# Nanobody mutations at a helical site on ENY2

A leucine on one helix of the target, transcription and mRNA export factor ENY2 from Pentapetalae, is surrounded by side chains from the starting nanobody's framework and all three of its binding loops (CDRs).

Target sequence: MSHSHELVIKSSMSRPPPPPPPPPPTTNKDQQRQNPSLQEINIKLIQSGEKERLKELLRERLLECGWIDEMKALCRAFTRKKGRNNVTVDDLVHVISPKGRASIPDSVKAELLQRIRAFLASTAD

Starting nanobody: QLQLVESGGGLVQAGGSMRLSCAASRNDSNFYMGWHRQAPGKQRELVAKIDSGGAFYADSVKGRFTISRDNTKNTVYLQMNSLKVEDTAVYYCAAFVLMDFEVYWGQGTQVTVSS

Predicted structure:
Amino acid sequence: MSHSHELVIKSSMSRPPPPPPPPPPTTNKDQQRQNPSLQEINIKLIQSGEKERLKELLRERLLECGWIDEMKALCRAFTRKKGRNNVTVDDLVHVISPKGRASIPDSVKAELLQRIRAFLASTAD
Amino acid sequence: QLQLVESGGGLVQAGGSMRLSCAASRNDSNFYMGWHRQAPGKQRELVAKIDSGGAFYADSVKGRFTISRDNTKNTVYLQMNSLKVEDTAVYYCAAFVLMDFEVYWGQGTQVTVSS
């Protein structure tokens, strides 16, 4: 099973270019490639499509753990407290977003981090 | 939107020490946090990064710099010891954020090391 053969870029308006030539061998740059900067990590996730796969994983885990139902309950509680006619969508987003971010299970965060680490290790080979 | 606020930069003599701090406005920067620097006429380079599995340091700063994180304050620190003139740069805090799958940058803090 090879993840490196997924060469399709998500541009629907253009045909893929021919593959670039292999990079030359390096000594000090090999260590830099094994420990990329935060921006290089983000670029690798985007170009490989792994960012979109991780977003889908996150959505799936949040649904499975009941996070969506918890957020709905928070919205209902806030609306009940303020009165239905006194609540805007912006109010809900402002109140609910920090609570939603804080309530993501640590196991979900750890799984995503492990996936990112595994992805980076595979692309360093 | 995540805000990163750096502090602690300034002027220091060679051989001296300085600690940079970076406070994040949200408690969801748990993937990677790190420090990069850009000296005049050079490209921005990674200095140190930290995640739940540990820390990484560029070869040029190993043994002199220590990155640490206080999750209760959403803050990452860079302790810089035995500073050299070549450490002079603008230092940027960066965070790769789980919920956004994005990298956020601070505005930078100047560190100037005089001989």
């Amino acid at each position: 099973m090879s993840h490196s053969h997924e060469l399709v870029i998500k541009s629907s308006m253009s045909r893929p270019p021919p593959p670039p030539p292999p990079p030359p061998p390096t000594t000090n740059k090999d260590q830099q490639r094994q420990n990329p900067s935060l921006q290089e990590i983000n670029i690798k996730l985007i170009q490989s499509g792994e960012k979109e796969r991780l977003k889908e994983l996150l959505r799936e885990r949040l649904l499975e753990c009941g996070w969506i139902d918890e957020m709905k309950a928070l919205c209902r509680a806030f609306t009940r407290k303020k009165g239905r006619n006194n609540v805007t969508v912006d109010d809900l987003v402002h109140v609910i977003s920090p609570k939603g971010r804080a309530s993501i299970p640590d196991s979900v965060k750890a799984e995503l981090l492990q996936r990112i680490r595994a992805f980076l290790a595979s692309t360093a080979d | 939107q995540l805000q990163l606020v750096e502090s602690g930069g300034g002027l220091v003599q060679a051989g001296g020490s300085m600690r940079l701090s970076c406070a994040a406005s949200r408690n969801d920067s748990n993937f990677y946090m790190g420090w990069h620097r850009q000296a005049p006429g050079k490209q921005r380079e990674l200095v140190a990064k930290i995640d739940s599995g540990g820390a990484f340091y560029a070869d040029s700063v190993k043994g002199r710099f220590t990155i640490s994180r206080d999750n209760t304050k959403n803050t990452v620190y860079l302790q810089m010891n035995s500073l050299k003139v070549e450490d002079t740069a603008v230092y940027y805090c960066a965070a790769f954020v789980l919920m956004d799958f994005e990298v956020y940058w601070g505005q930078g803090t100047q560190v100037t090391v005089s001989s």

That leucine is target L38, met by binder Y32, H36, K49, F96 and V103. Nearby, the target presents nonpolar L54, L58, I104, L112, L113 and I116 among basic K51, K55, R101, K109 and R117. Numbering runs sequentially along each chain and follows no antibody scheme.

All structures and outcomes here come from computation, not from laboratory measurement. Each mutant is built on and compared with the template, the best design so far, and its mutations carry forward only if it improves on that template.

## 1. G53D

G53D, in CDR2, is predicted to impair binding. The glycine only grazes target R117, and although aspartate could in principle pair with that arginine, the mutant cannot be placed reliably on the target. The loop may need glycine's small size or backbone freedom.

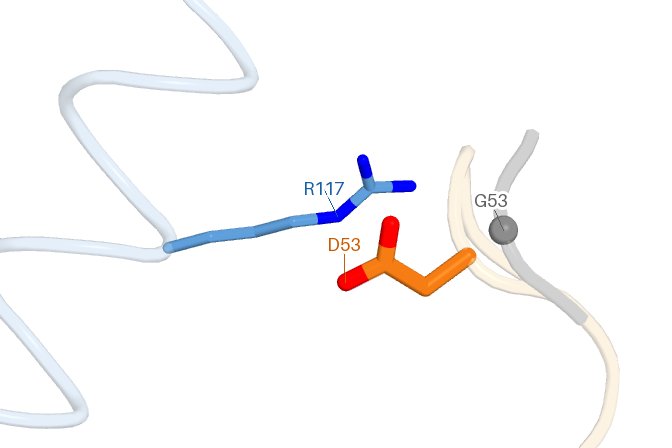
G53D overlaid on the template's pose near target R117, with the old residue gray, the new orange and the target's residues blue. Here and below, any dashes link polar atoms that lie close in one sampled model; the discussion ignores those that don't recur across predictions.

## 2. F56Y and M99L

With F56Y in CDR2 and M99L in CDR3, predicted affinity rises, and both enter the template. Binder Y56 touches target N35 more lightly than phenylalanine does, while L99 keeps methionine's contacts with target L58 and I104. Binder D100 also gains a salt bridge to target R101. That bridge may contribute, but neither mutation can be credited alone.

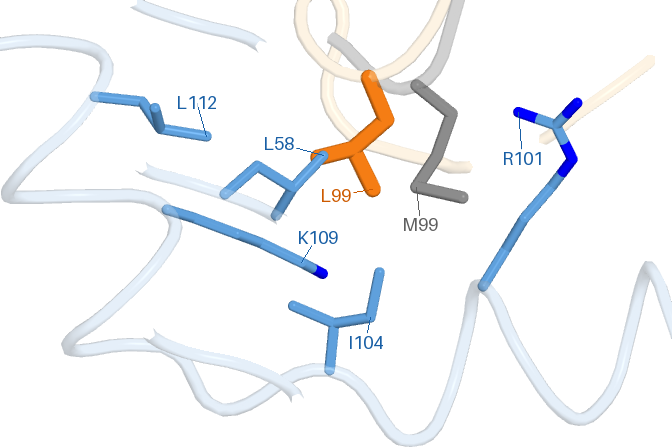
M99L among target L58, R101, I104, K109 and L112.

## 3. F101L

The CDR3 mutation F101L leaves predicted binding about the same, so F101 stays. Both residues lie against target K51, L54 and K55 and form a backbone hydrogen bond to K51. The pose shifts, bringing binder L99 against target K109. An aromatic ring appears dispensable here when another nonpolar side chain replaces it.

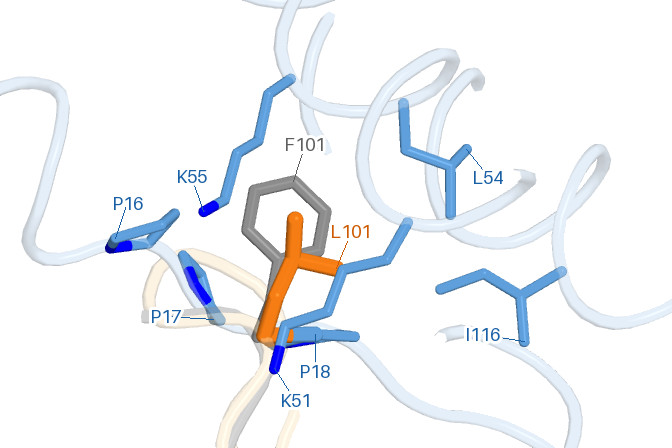
F101L with target residues including K51, L54 and K55.

## 4. F31M

F31M, in CDR1, is computed to be roughly neutral. Phenylalanine rests on target L113, I116 and R117, whereas methionine keeps only L113. The lost contacts apparently contribute little in this template.

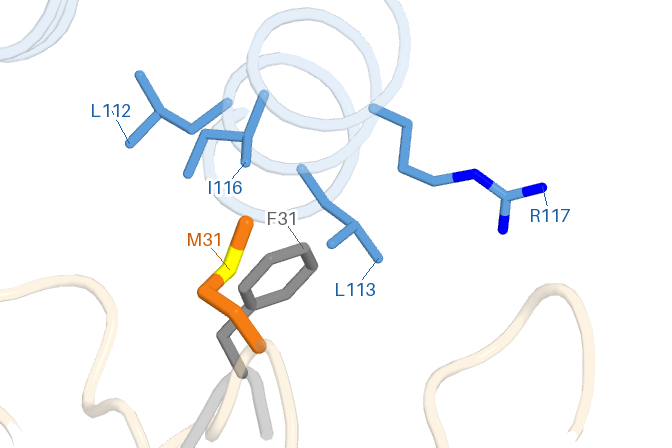
F31M beside target L112, L113, I116 and R117.

## 5. K49V

The CDR2 mutant K49V is expected to be a far weaker binder. Lysine donates a hydrogen bond to the backbone of target P36 and lies against L38; with valine, no dependable pose emerges. A short, nonpolar side chain cannot supply that bond, which plausibly explains the loss.

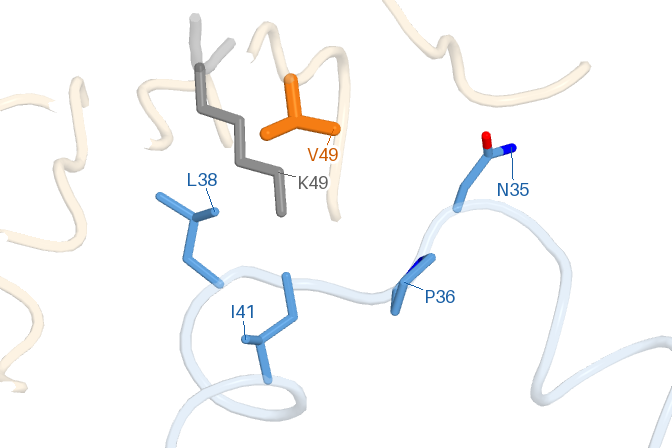
K49V with target N35, P36, L38 and I41.

## 6. F31H

F31H comes out about level with the template in the prediction. Histidine only brushes target L113, giving up phenylalanine's packing on L113, I116 and R117, and neighboring binder Y32 loses target I41. Like the methionine mutant, this suggests a tolerant CDR1 position.

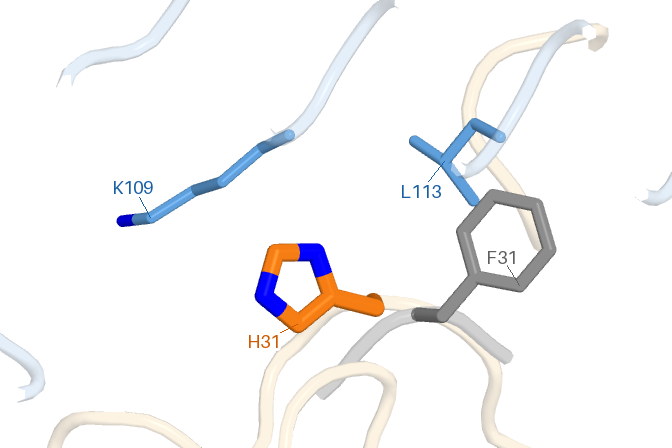
F31H near target K109 and L113, with the template overlaid on the new pose.

## 7. A95S

A95S, near the start of CDR3, is computed to be unfavorable. Both residues make only marginal contact with target L38, but binder K49 loses its packing on that leucine. The added hydroxyl may act indirectly by disturbing the side chains around it.

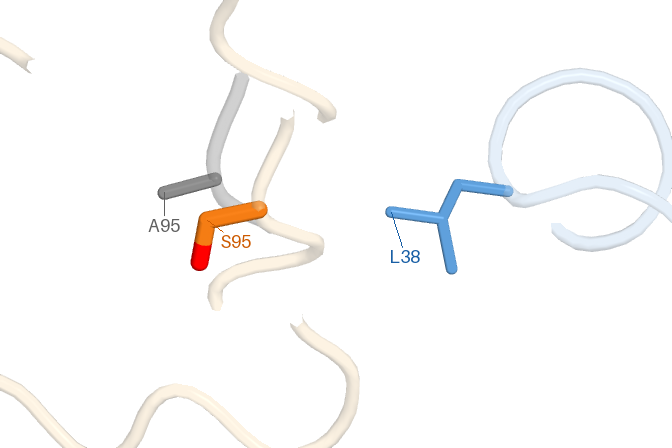
A95S beside target L38.

## 8. G34T

Predicted affinity falls steeply with G34T in CDR1. Glycine sits just within reach of target L38, and the threonine mutant has no trustworthy placement. A branched side chain probably crowds the space that receives the leucine.

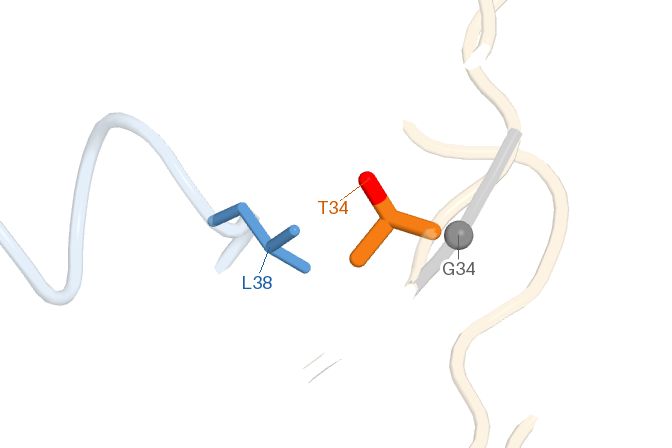
G34T overlaid on the template's pose beside target L38.

## 9. L98N

L98N, in CDR3, comes out far behind in the prediction. Leucine contacts target K109 and L112, while asparagine leaves the binding mode uncertain. Since the two are similar in size, the likely cost is putting a polar amide against the hydrocarbon portions of those target side chains.

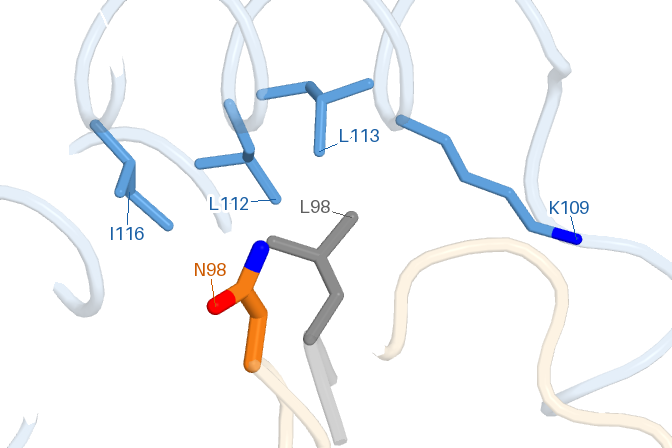
L98N on the template's pose among target K109, L112, L113 and I116.

## 10. F96H and L99Y

Together, the CDR3 mutations F96H and L99Y are predicted to impair binding severely. In the template, binder F96 covers target L38, N42 and L45, and binder L99 meets target L58 and I104. The mutant has no reliable pose. Added polarity at 96, added bulk at 99, or both could be responsible.

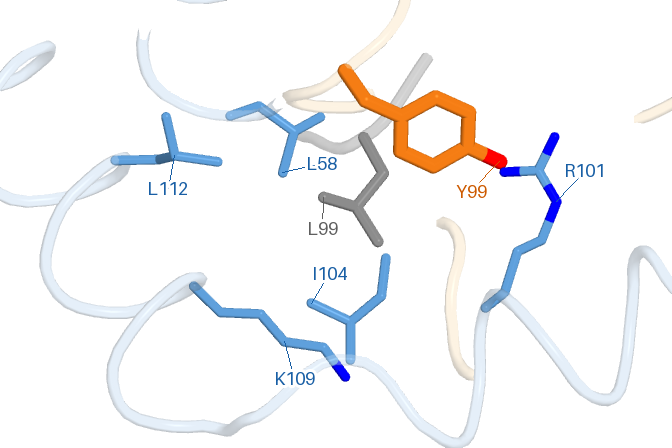
L99Y on the template's pose near target L58, R101, I104, K109 and L112.

## 11. Y32K and A94F

Combining Y32K in CDR1 with A94F in CDR3 is computed to be highly unfavorable. Binder Y32 contacts target L38, I41 and L120, and A94 just reaches L38; the mutant's placement is unresolved. A charge on this nonpolar patch or a ring in cramped space could each be costly, and the pair does not separate them.

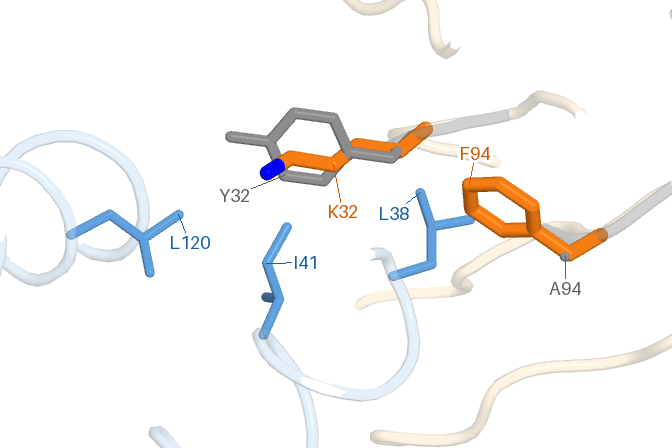
Y32K and A94F on the template's pose with target L38, I41 and L120.

## 12. A58S

A58S, in CDR2, makes no clear difference to predicted affinity. Alanine has no consistent target contact, and serine merely skims target N35, as befits a position at the rim of the interface.

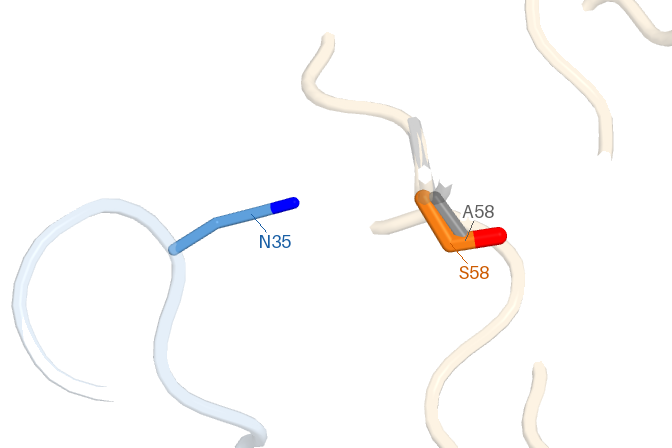
A58S near target N35, with the template overlaid on the new pose.

## 13. Y32I

The CDR1 mutant Y32I is expected to be a stronger binder and becomes the template. Isoleucine keeps target L38 and exchanges I41 and L120 for L113. As the pose shifts, binder F31 loses its packing on target L113 and I116, and binder L98 on target K109. A compact aliphatic group may fit better between the target leucines, though the contacts alone do not establish why.

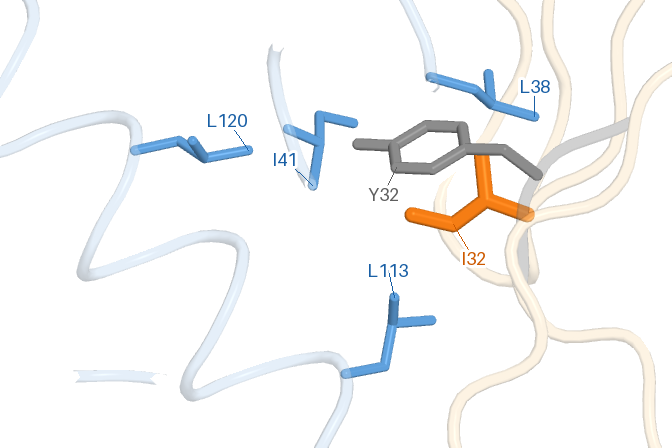
Y32I among target L38, I41, L113 and L120.

## 14. E102R

Reversing a CDR3 charge with E102R leaves predicted affinity essentially unchanged, and E102 stays. Either side chain only grazes target N42. The pose shifts and restores binder F31 against target L113 and binder L98 against target K109, without net benefit. The starting design's salt bridge from E102 to target K51 is already absent in this template, which may explain the tolerance.

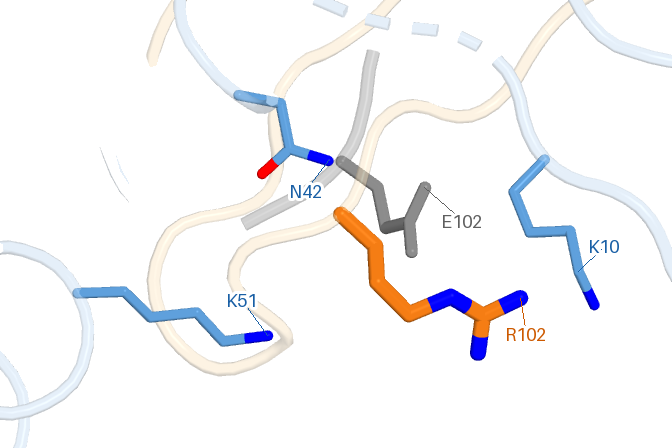
E102R with target K10, N42 and K51.

## 15. G34V

G34V, in CDR1, is predicted to impair binding greatly. Valine presses on target L38, which glycine scarcely reaches, but in the shifted pose binder H36 and K49 lose L38 and binder L46 loses target S37. New hydrogen bonds from binder K49 and S52 to target N35 and R117, respectively, do not compensate, nor does binder L99 meeting target K109. As with threonine, the added side chain seems to displace the target leucine from its seat.

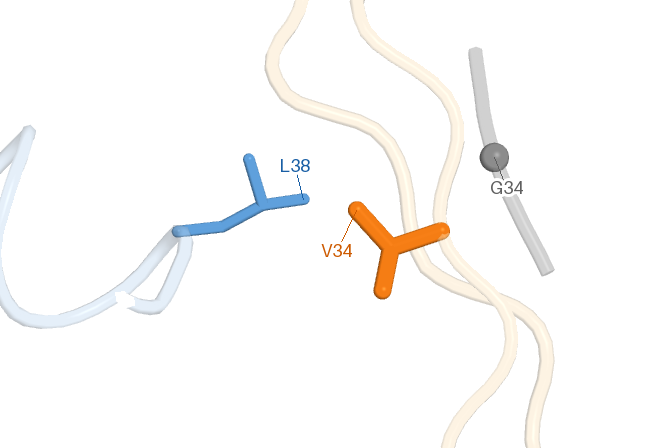
G34V beside target L38.

## 16. F31W and F101E

Predicted affinity falls sharply when F31W in CDR1 accompanies F101E in CDR3. Binder F31 has no stable contact in this template, while F101 lies across target K51, L54 and K55. No convincing complex is obtained. Glutamate may be a poor substitute for nonpolar packing despite the nearby lysines, but tryptophan's bulk could also be at fault.

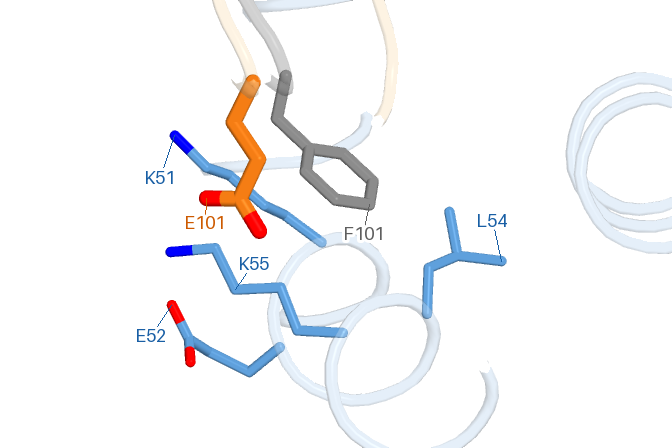
F101E on the template's pose near target K51, E52, L54 and K55.

## 17. A94Y and L98F

The CDR3 pair A94Y and L98F comes out far behind in the prediction. The original residues lightly touch the target, A94 at L38 and L98 at K109, L112, L113 and I116. The mutant adopts a different pose, with Y94 on target V89 and F98 on target W67, M71 and C75. One or both rings probably fit poorly at the original site.

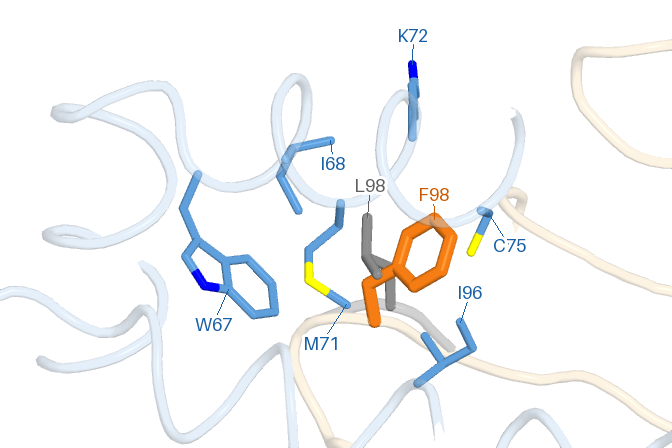
L98F near target residues including W67, M71 and C75, with the template overlaid on the new pose.

## 18. A94Y and F101V

A much weaker binder is expected from A94Y with F101V, both in CDR3. The template has A94 near target L38 and F101 on target K51, L54 and K55, but the mutant cannot be positioned with confidence. Every mutant with a ring at 94 fares badly, suggesting crowding, yet each carries a second mutation; here, valine may also be too short.

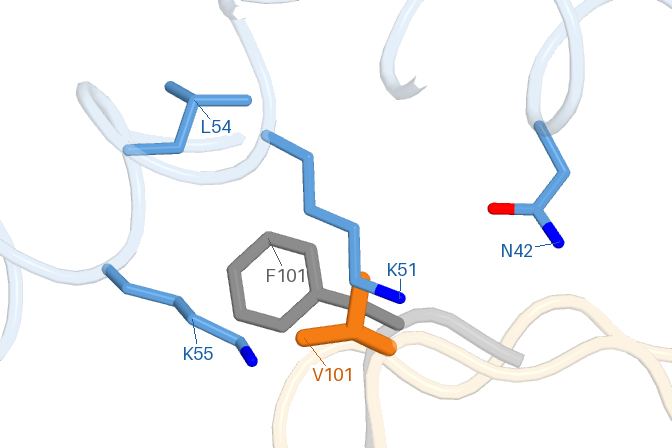
F101V on the template's pose with target N42, K51, L54 and K55.

## 19. E102D

E102D, in CDR3, is predicted to improve binding and is kept. Aspartate, like glutamate, makes only glancing contact with target N42. The pose shifts, settling binder F31 on target L112, L113 and I116, while binder L99 loses target L58. Because the charge is unchanged and arginine makes little difference, the shorter side chain may help indirectly through loop geometry.

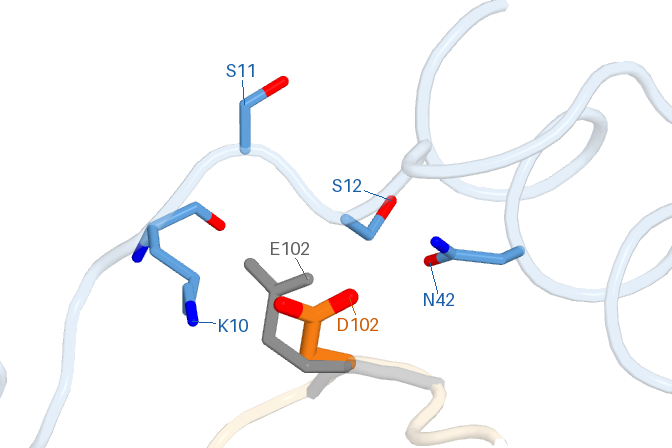
E102D near target K10, S11, S12 and N42, with the template overlaid on the new pose.

## The resulting design

The best design carries Y32I, F56Y, M99L and E102D. It has a confidently modelled interface and is expected to be a far stronger binder than the starting nanobody.

Final nanobody: QLQLVESGGGLVQAGGSMRLSCAASRNDSNFIMGWHRQAPGKQRELVAKIDSGGAYYADSVKGRFTISRDNTKNTVYLQMNSLKVEDTAVYYCAAFVLLDFDVYWGQGTQVTVSS

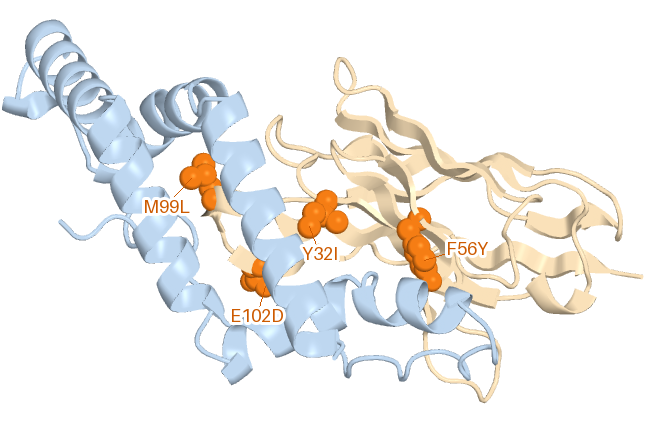
The final complex, with the target pale blue, the binder pale orange and side chains that differ from the start as orange spheres.

## What the predictions favor

The predictions favor a close-fitting seat for target L38, lined by binder I32, H36, K49, F96 and V103. Isoleucine is preferred to tyrosine at 32, and lysine at 49 supplies a hydrogen bond to the backbone of target P36. Small residues suit the adjoining binder positions: glycine at 34, alanine at 95 and probably alanine at 94.

They also favor nonpolar CDR3 side chains: L98 against target L58, K109 and L112, L99 against target R101 and I104, and phenylalanine or leucine at binder 101 along target K51, L54 and K55. Binder D51 adds a salt bridge to target R117, although no mutant tests it. Aspartate is preferred at binder 102, while 31 and 58 tolerate the single mutations tried.

The changes to avoid, on these predictions, are branched side chains at binder 34, valine at 49, aspartate at 53, serine at 95 and a polar amide at 98. Rings at 94 are also suspect, though that evidence comes only from paired mutations.